Engineer: The target is a P-II family nitrogen regulator from bacteria, and the chain shown may be only one domain of it.
Target sequence: MKLFVFICNKPEKMEEILEGFLEVGITGATIIDSLGMGRILATEVPIFAGLRKSFFGAATASNKTIISVIREPEKIQAAYHIIEEACGSLDDPGVGIAFTLPVESVKGLMPETE
Starting design, a nanobody: QVQLVESGGGLVQAGDSLRLSCAASGRTSGIFRLAWFRQAPGKEREFVAAIKRFIDKTYYADSVRGRFTISKDNAKNTVNLRMNSLKSEDTAIYYCAALRRTLKADGILPENIDYWGQGTQVTVSS

Folding the sequences together gives this model.
Amino acid sequence: MKLFVFICNKPEKMEEILEGFLEVGITGATIIDSLGMGRILATEVPIFAGLRKSFFGAATASNKTIISVIREPEKIQAAYHIIEEACGSLDDPGVGIAFTLPVESVKGLMPETE
Amino acid sequence: QVQLVESGGGLVQAGDSLRLSCAASGRTSGIFRLAWFRQAPGKEREFVAAIKRFIDKTYYADSVRGRFTISKDNAKNTVNLRMNSLKSEDTAIYYCAALRRTLKADGILPENIDYWGQGTQVTVSS
Repeated sequence: MKLFVFICNKPEKMEEILEGFLEVGITGATIIDSLGMGRILATEVPIFAGLRKSFFGAATASNKTIISVIREPEKIQAAYHIIEEACGSLDDPGVGIAFTLPVESVKGLMPETE
Repeated sequence: QVQLVESGGGLVQAGDSLRLSCAASGRTSGIFRLAWFRQAPGKEREFVAAIKRFIDKTYYADSVRGRFTISKDNAKNTVNLRMNSLKSEDTAIYYCAALRRTLKADGILPENIDYWGQGTQVTVSS
């Protein structure tokens, strides 16, 4: 079983992603409000303020991070596909990053549906 | 906006096989299920088969289970229906359908479909 993590730079797509997760039986996801380094550099360090539109976008965009413990490899692959359908290829700039970590042990995990 | 285009319909003999295809184009993000429905003359549109876009899960009406196979190709945004052992009762217009929301646990009802294709005629002669 794996911890699935997606740091999402397109927070407006979150509802579509979560609906897709529910469709494939991923029912235990937590969403964390987060800030990327680009926001910090563009707003907190004056030398970067002039580059904000060209390098980091118009203004620093907030991002959201999804985490979920997922048992089944098929559901992990479905999660990647749902994200890329909603947000575009993860290889493209400005989408975000997704990865998995092995979970050594867990308590409080709800049974998966489907 | 999503456009669904069916192909592969035609006239066949009872016992024959036929393969229908449906291509989805336009803004397909947020579509989570694809389905086939059919409508015989003088009857209501009825569910045939459905497939989830992002996981290998399929659903069949009892009348077609074991004879029909739904499949998908996500790279081409297509869904296919292979129909084996066709019967005269299978004569109908076959519609491709797409659903953005899947909050209902059981079955796919026509009133819950977000997008319909224009249909393709399948006629099975005795």
Numbering is sequential along each chain. How does this starting design sit on the target?

Analyst: It lies across two helical stretches of the target, one running from E15 to V24 and the other from E74 to A86. That surface is rich in glutamates, with a greasier patch around V24, H81 and I82. In the nanobody's CDR1, T28 hydrogen-bonds to target E85, S29 packs against E85, and the backbone of G30 hydrogen-bonds to E16. F32 lies against E16, E19, G20 and E23, while R33 forms a salt bridge with E23.

In CDR2, K52 pairs with E23, R53 with E85 and K57 with E114, a loop residue. F54 rests on H81, I82 and E85, and I55 on V24 and E74. The backbone of D56 hydrogen-bonds to E74, although its acidic side chain sits near that glutamate's like charge. From CDR3, T102 touches E23.

Engineer: How firm is all this?

Analyst: The structures and the binding outcomes alike are computed predictions, and none of them has been measured.

Engineer: The first variant is T28L, which replaces a small polar side chain with a larger greasy one. How does it fare?

Analyst: It ranks better than the starting design and becomes the best design so far. The contacts don't explain why. T28's hydrogen bond to target E85 goes, and L28 makes only marginal contact there. Elsewhere, K57 loses its salt bridge with E114, T102 no longer packs against E23, and binder R27 comes near the like charge of target K13.

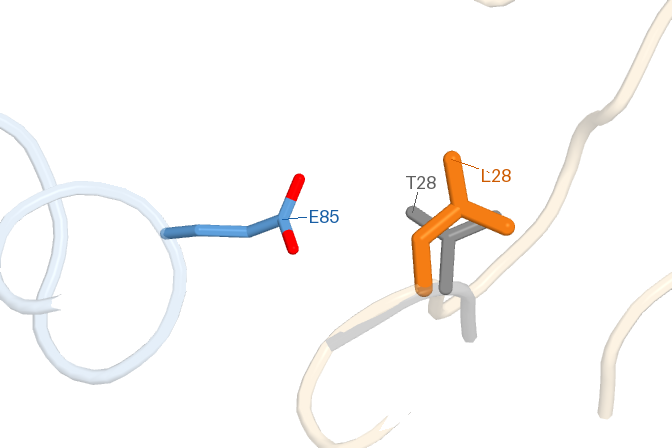
Close-up of T28L beside target residue E85, with the old side chain in gray, the new one in orange and the target in blue. Only one of the repeated predictions is pictured each time, with dashes for its possible hydrogen bonds; the text goes by what most predictions agree on, which may be fewer bonds.

Engineer: Next, S29N/G30R/F32W changes three CDR1 positions at once. In the best design so far, S29 has only light contact with E16, E85 and A86. What happens?

Analyst: The trio is predicted to be advantageous, and it is carried forward. N29 now hydrogen-bonds to E16 and, through its side chain, to the backbone of E85. R30 gives up glycine's backbone hydrogen bond to E16 but gains salt bridges with E15 and E19. W32 covers the same four residues as F32 did, and T102 packs on E23 again. Adding positive charge among glutamates probably helps, but nothing here separates the three mutations.

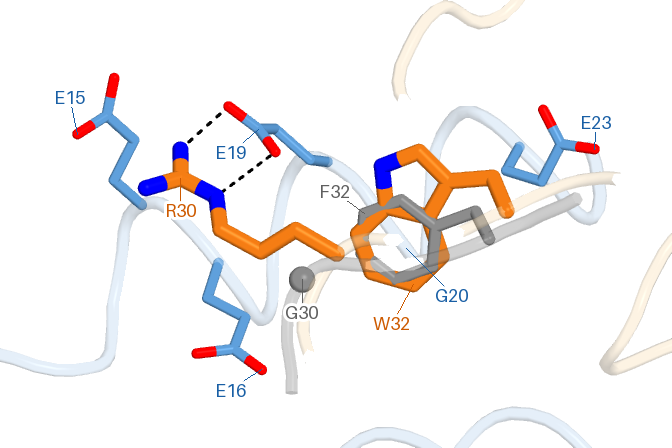
Close-up of F32W and G30R with target residues E15, E16, E19, G20 and E23.

Engineer: N29S/F54H puts serine back at 29 and swaps the phenylalanine at 54 for a smaller, more polar ring. Does the best design so far change?

Analyst: No, this variant ranks far worse. N29 had its hydrogen bonds to E16 and the E85 backbone, and F54 its packing on H81, I82 and E85. The model finds no reliable placement for either replacement. Histidine may be too polar for the greasy part of this patch, though the pair leaves the blame undivided.

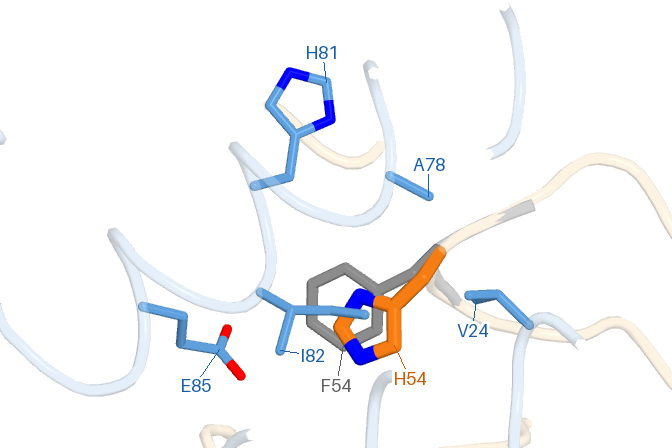
Close-up of F54H, laid onto the earlier design's pose, with target residues V24, A78, H81, I82 and E85.

Engineer: Now N29D/R30H/T102E, which alters charge at three positions facing the first helical stretch. What is the prediction?

Analyst: Strongly damaging, so the best design so far stands. Before the change, N29 hydrogen-bonds to E16 and E85, R30 pairs with E15 and E19, and T102 packs on E23. None of the new side chains is placed with confidence. A likely reason is repulsion, since two new acids would face a glutamate-rich surface, but the three mutations can't be told apart.

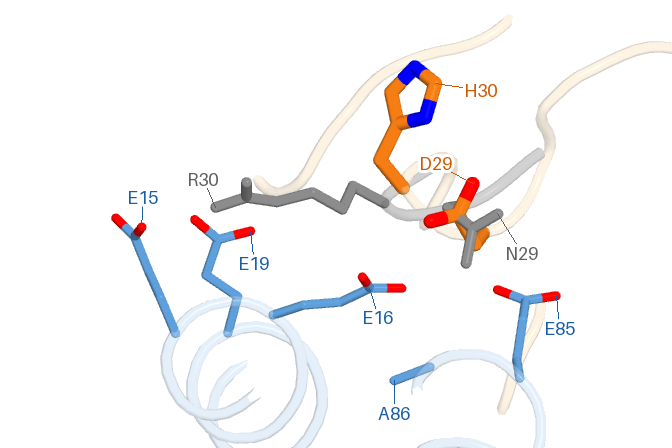
Close-up of R30H and N29D, laid onto the earlier design's pose, with target residues E15, E16, E19, E85 and A86.

Engineer: F54N/I55H moves to CDR2 and makes two neighbouring hydrophobic positions polar. Better or worse?

Analyst: Far worse, and it is not kept. F54 had been resting on H81, I82 and E85, and I55 on V24, E74 and K75. The predicted pose of the variant is too uncertain to show what takes their place. The plausible cause is lost hydrophobic cover over V24 and I82, from one mutation or both.

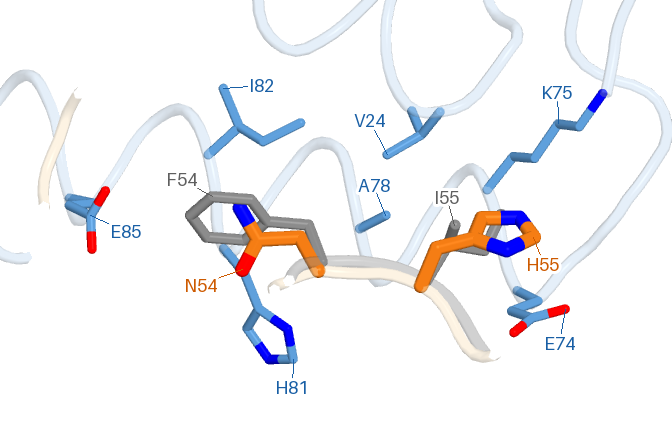
Close-up of F54N and I55H, laid onto the earlier design's pose, with target residues V24, E74, K75, A78, H81, I82 and E85.

Engineer: T102V is a single mutation in CDR3. It trades threonine's hydroxyl for a methyl group at almost the same size. How does it rank?

Analyst: It ranks worse, though not drastically, and the best design so far keeps T102. The contacts point the other way: T102 touches only E23, whereas V102 reaches E19, L22 and E23. The contact picture alone doesn't account for this result.

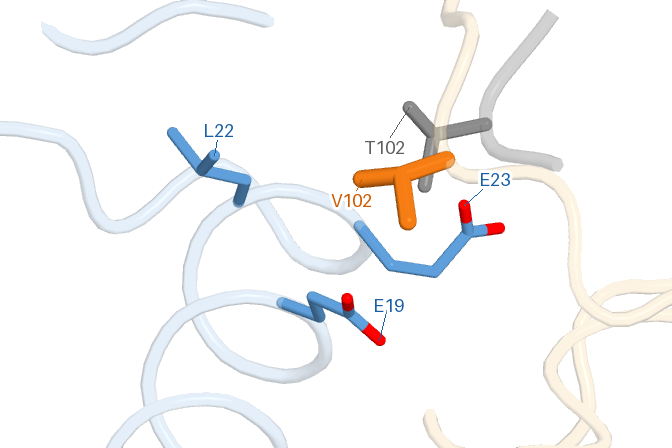
Close-up of T102V with target residues E19, L22 and E23.

Engineer: N29H, also on its own, replaces a compact amide with a bulkier ring. What does it do to the best design so far?

Analyst: It is expected to reduce affinity greatly, and N29 stays. H29 still packs against E16, but both of asparagine's hydrogen bonds, to E16 and to the backbone of E85, disappear. Losing that polar pairing is the simplest explanation, and here no second mutation clouds it.

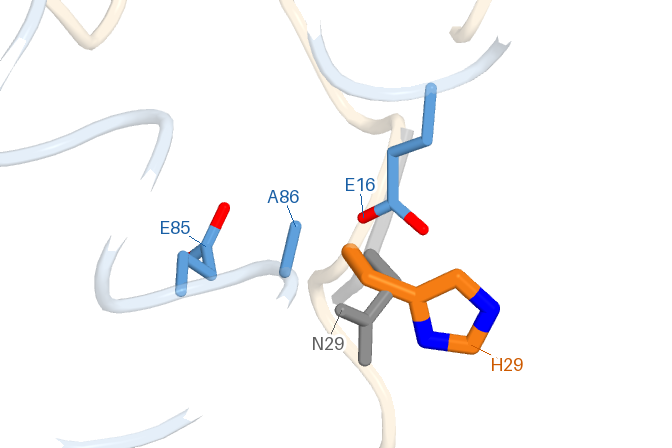
Close-up of N29H with target residues E16, E85 and A86.

Engineer: L28M/R53L pairs a conservative swap in CDR1 with the removal of a charge in CDR2. The outcome?

Analyst: Predicted to be heavily damaging, so neither mutation is kept. L28 only grazes E85, while R53 holds a salt bridge to that same residue. No trustworthy pose emerges for the variant. Leucine can't pair with a glutamate, which makes R53L the likelier culprit, though this is an inference from a double change.

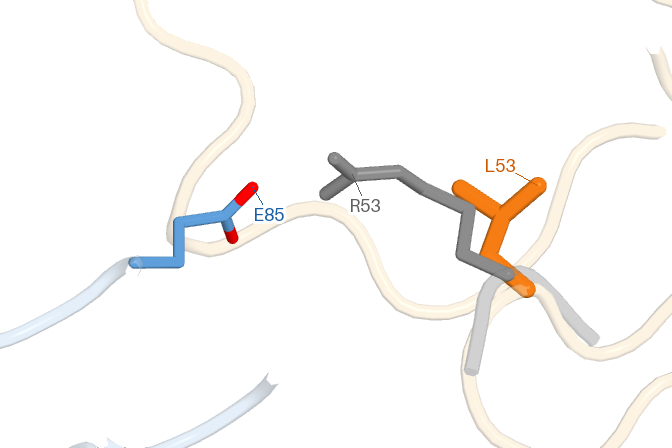
Close-up of R53L, laid onto the earlier design's pose, with target residue E85.

Engineer: R33T/F54R/D56L removes a positive charge at 33, adds one at 54 and takes away an acid at 56. Where does that land?

Analyst: Far below the best design so far, which is unchanged. R33 had been bridging to E23, F54 packing on H81, I82 and E85, and D56 hydrogen-bonding to E74 through its backbone. How the new residues sit is unclear. Giving up the charge opposite E23 probably costs something, but the mutations' shares can't be separated.

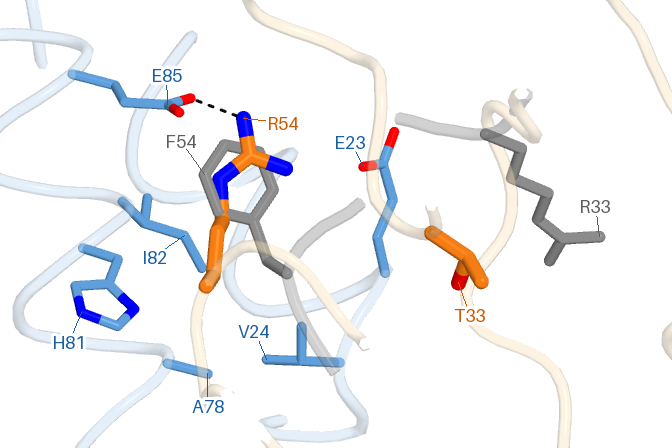
Close-up of F54R and R33T with target residues E23, V24, A78, H81, I82 and E85.

Engineer: With R33E/F54A, the charge at 33 flips and the ring at 54 shrinks to a methyl group. Does it rank better?

Analyst: It ranks much worse, and both original residues remain. R33 pairs with E23, and F54 covers H81, I82 and E85. The model can't place either substitute convincingly. An acid opposite E23 should repel, and alanine offers little surface for packing, so either mutation could be harmful.

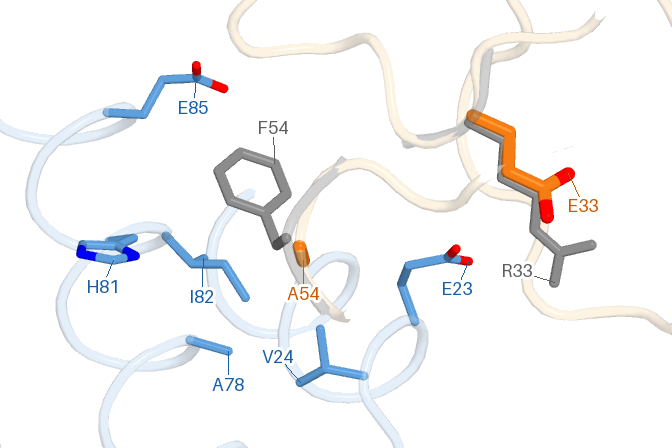
Close-up of F54A and R33E, laid onto the earlier design's pose, with target residues E23, V24, A78, H81, I82 and E85.

Engineer: F54I stands alone and keeps position 54 hydrophobic, but without the ring. Is that enough?

Analyst: Not according to the prediction: a large drop in rank, with F54 retained. Phenylalanine packs on H81, I82 and E85, while isoleucine gets no dependable pose. Since greasiness is preserved, the inference is that this spot needs the breadth of an aromatic ring.

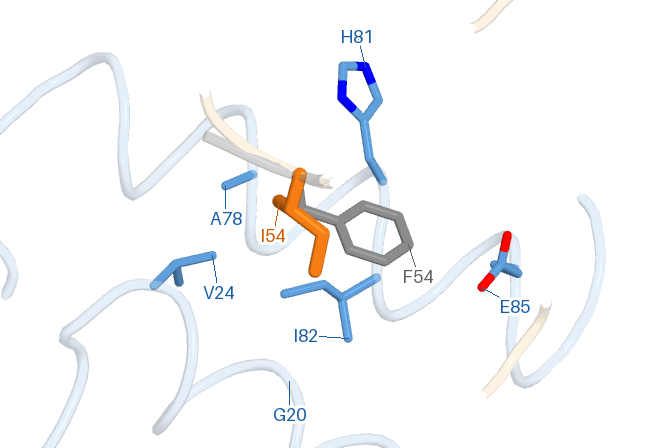
Close-up of F54I, laid onto the earlier design's pose, with target residues G20, V24, A78, H81, I82 and E85.

Engineer: W32H/R53H/T102N touches all three CDRs. How does the trio compare with the best design so far?

Analyst: It is expected to reduce affinity sharply and is dropped. W32 spreads over E16, E19, G20 and E23, R53 pairs with E85, and T102 packs on E23. The replacements have no settled position in the model. Histidine is smaller than tryptophan and usually carries less charge than arginine, so lost packing and lost pairing are both possible causes.

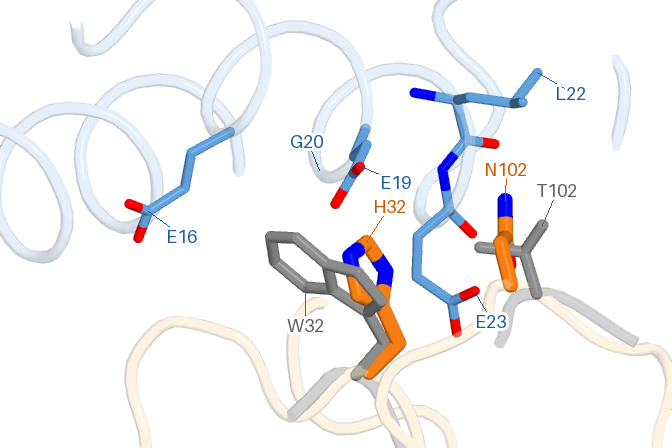
Close-up of W32H and T102N, laid onto the earlier design's pose, with target residues E16, E19, G20, L22 and E23.

Engineer: N29R/R33Y adds a positive charge at 29 and removes one at 33. Which way does it go?

Analyst: Steeply down, leaving the best design so far in place. It had N29 hydrogen-bonding to E16 and the E85 backbone, and R33 bridging to E23. The variant's pose is too doubtful to read new contacts from. Tyrosine can't replace arginine's charge opposite E23, which may be the reason, but arginine at 29 isn't cleared either.

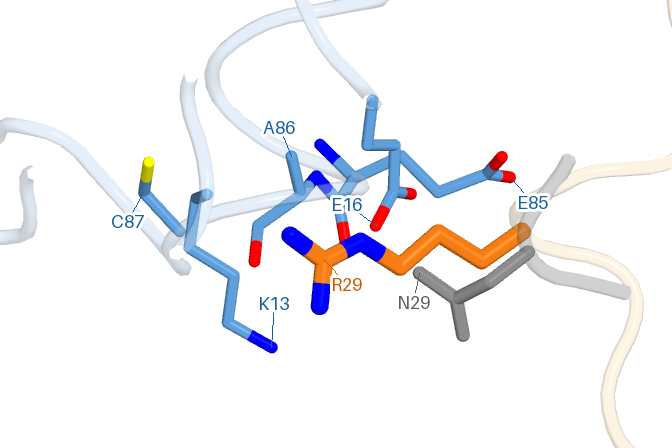
Close-up of N29R, laid onto the earlier design's pose, with target residues K13, E16, E85, A86 and C87.

Engineer: L28F/F54V puts an aromatic ring at 28 and takes one away at 54. Does the exchange pay?

Analyst: The pair is predicted to be severely damaging and goes no further. L28 makes little contact with E85, whereas F54 packs on H81, I82 and E85. Neither new side chain is positioned reliably. Valine is smaller than phenylalanine and has no ring, so it probably covers that patch poorly, but L28F may contribute too.

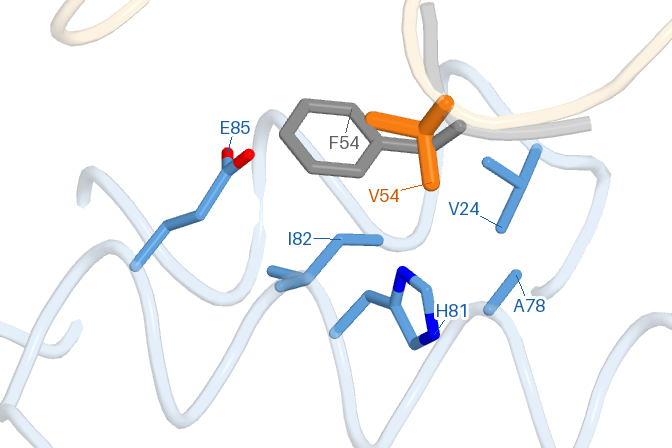
Close-up of F54V with target residues V24, A78, H81, I82 and E85.

Engineer: R53Q/I55L/D56K changes three residues close together in CDR2, and the lysine at 56 would face E74 with the opposite charge. What is the verdict?

Analyst: Far worse, with no change to the best design so far. R53 pairs with E85, I55 packs on V24, E74 and K75, and D56's backbone hydrogen-bonds to E74. The model gives no firm picture of the replacements. Glutamine can't supply arginine's charge for E85, a plausible loss, yet the result can't be pinned on one position.

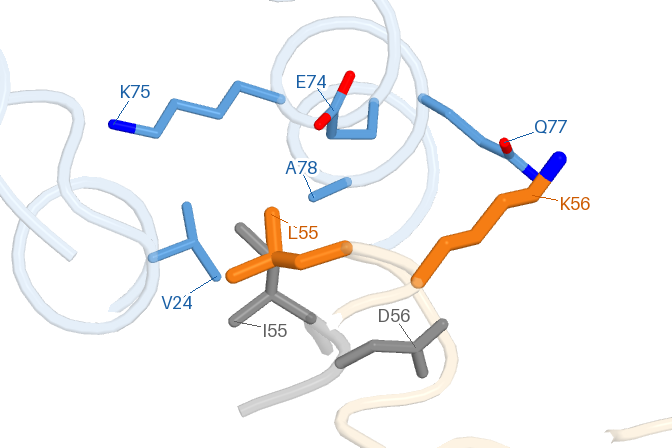
Close-up of I55L and D56K with target residues V24, E74, K75, Q77 and A78.

Engineer: R30I/R33E alters two arginines in CDR1, making one greasy and the other acidic. And the result?

Analyst: A large predicted loss, so both arginines stay. R30 bridges to E15 and E19, and R33 to E23. No confident arrangement replaces them. Removing one positive charge and reversing another beside three glutamates is a reasonable explanation for the pair as a whole.

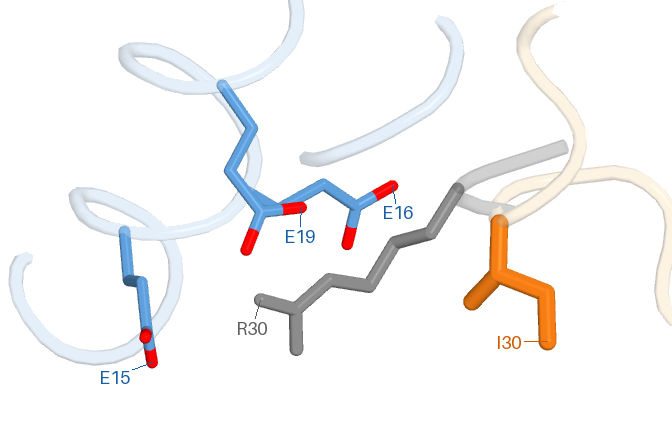
Close-up of R30I, laid onto the earlier design's pose, with target residues E15, E16 and E19.

Engineer: L34F/T102V combines the valine seen earlier with a larger side chain at 34, a CDR1 position that has no steady contact with the target. How does this combination rank?

Analyst: It ranks better, and it replaces the best design so far. V102 again spans E19, L22 and E23, where T102 met only E23, while F54 loses its contact with E85. F34 still doesn't steadily touch the target. T102V alone ranked worse on this same background, so the gain depends on L34F being present. Any benefit from F34 is presumably indirect, and the contacts don't show how it arises.

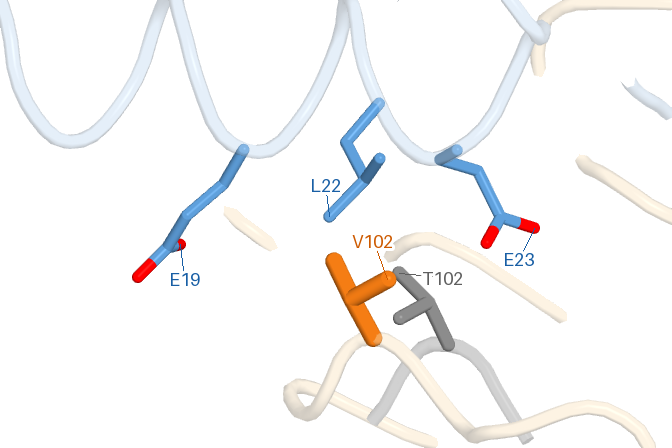
Close-up of T102V with target residues E19, L22 and E23.

Engineer: On that new background, N29S/F54Y removes the amide at 29 and adds a hydroxyl to the ring at 54. What follows?

Analyst: The variant ranks worse, by a plain rather than a large margin, and isn't adopted. S29 only brushes E16 and E85, where N29 hydrogen-bonds to E16 and to the E85 backbone. Y54 keeps the packing on H81 and I82 and also touches E85. The lost hydrogen bonds at 29 are the likelier reason, though Y54 can't be ruled out.

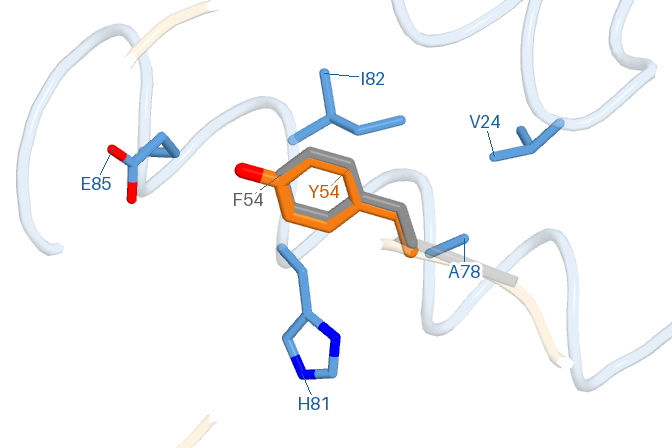
Close-up of F54Y with target residues V24, A78, H81, I82 and E85.

Engineer: So which design finishes on top?

Analyst: The one carrying T28L/S29N/G30R/F32W/L34F/T102V. It ranks far better than the starting design, with moderate confidence in its predicted interface.
Final design: QVQLVESGGGLVQAGDSLRLSCAASGRLNRIWRFAWFRQAPGKEREFVAAIKRFIDKTYYADSVRGRFTISKDNAKNTVNLRMNSLKSEDTAIYYCAALRRVLKADGILPENIDYWGQGTQVTVSS

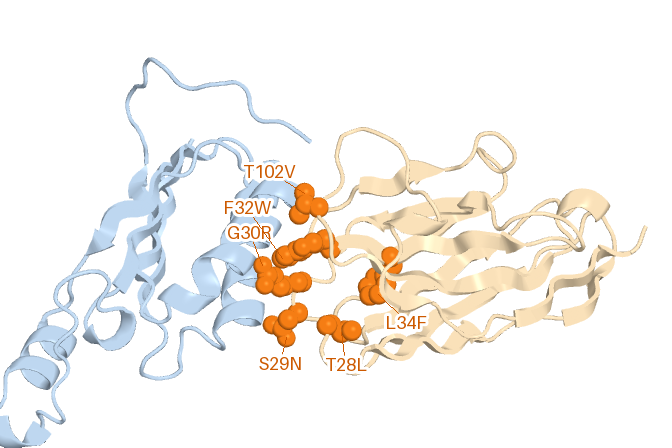
The whole final complex, with the target in pale blue, the binder in pale orange and the side chains that differ from the start as orange spheres.

Engineer: What does this target want from a binder?

Analyst: Above all, the predictions favor positive charge set against its glutamates. R30 answers E15 and E19, R33 answers E23, and R53 answers E85. Every variant that replaces one of these arginines ranks far worse, though always alongside other mutations. K52 also meets E23, but it is never varied.

Position 54 favors phenylalanine over H81 and I82. Isoleucine fails there on its own, and histidine, asparagine, arginine, alanine and valine all appear in variants that rank far worse. Tyrosine keeps the packing, but its one variant also ranks worse. Next door, I55 supplies hydrophobic contact near V24, and both histidine and leucine there belong to failing combinations.

Position 29 favors asparagine, which can hydrogen-bond to E16 and the E85 backbone. Histidine alone is strongly unfavorable, and serine, aspartate and arginine do no better in combinations. At 32, a broad aromatic residue suits the surface from E16 to E23. D56 contributes through its backbone, and neither leucine nor lysine appears there in a successful variant.

Two lessons need more care. Valine at 102 is favored only together with F34, and leucine at 28 helps for reasons the contacts don't reveal. As for what to avoid, the predictions speak against new acids facing the glutamates, lost arginines, and small or polar replacements for F54.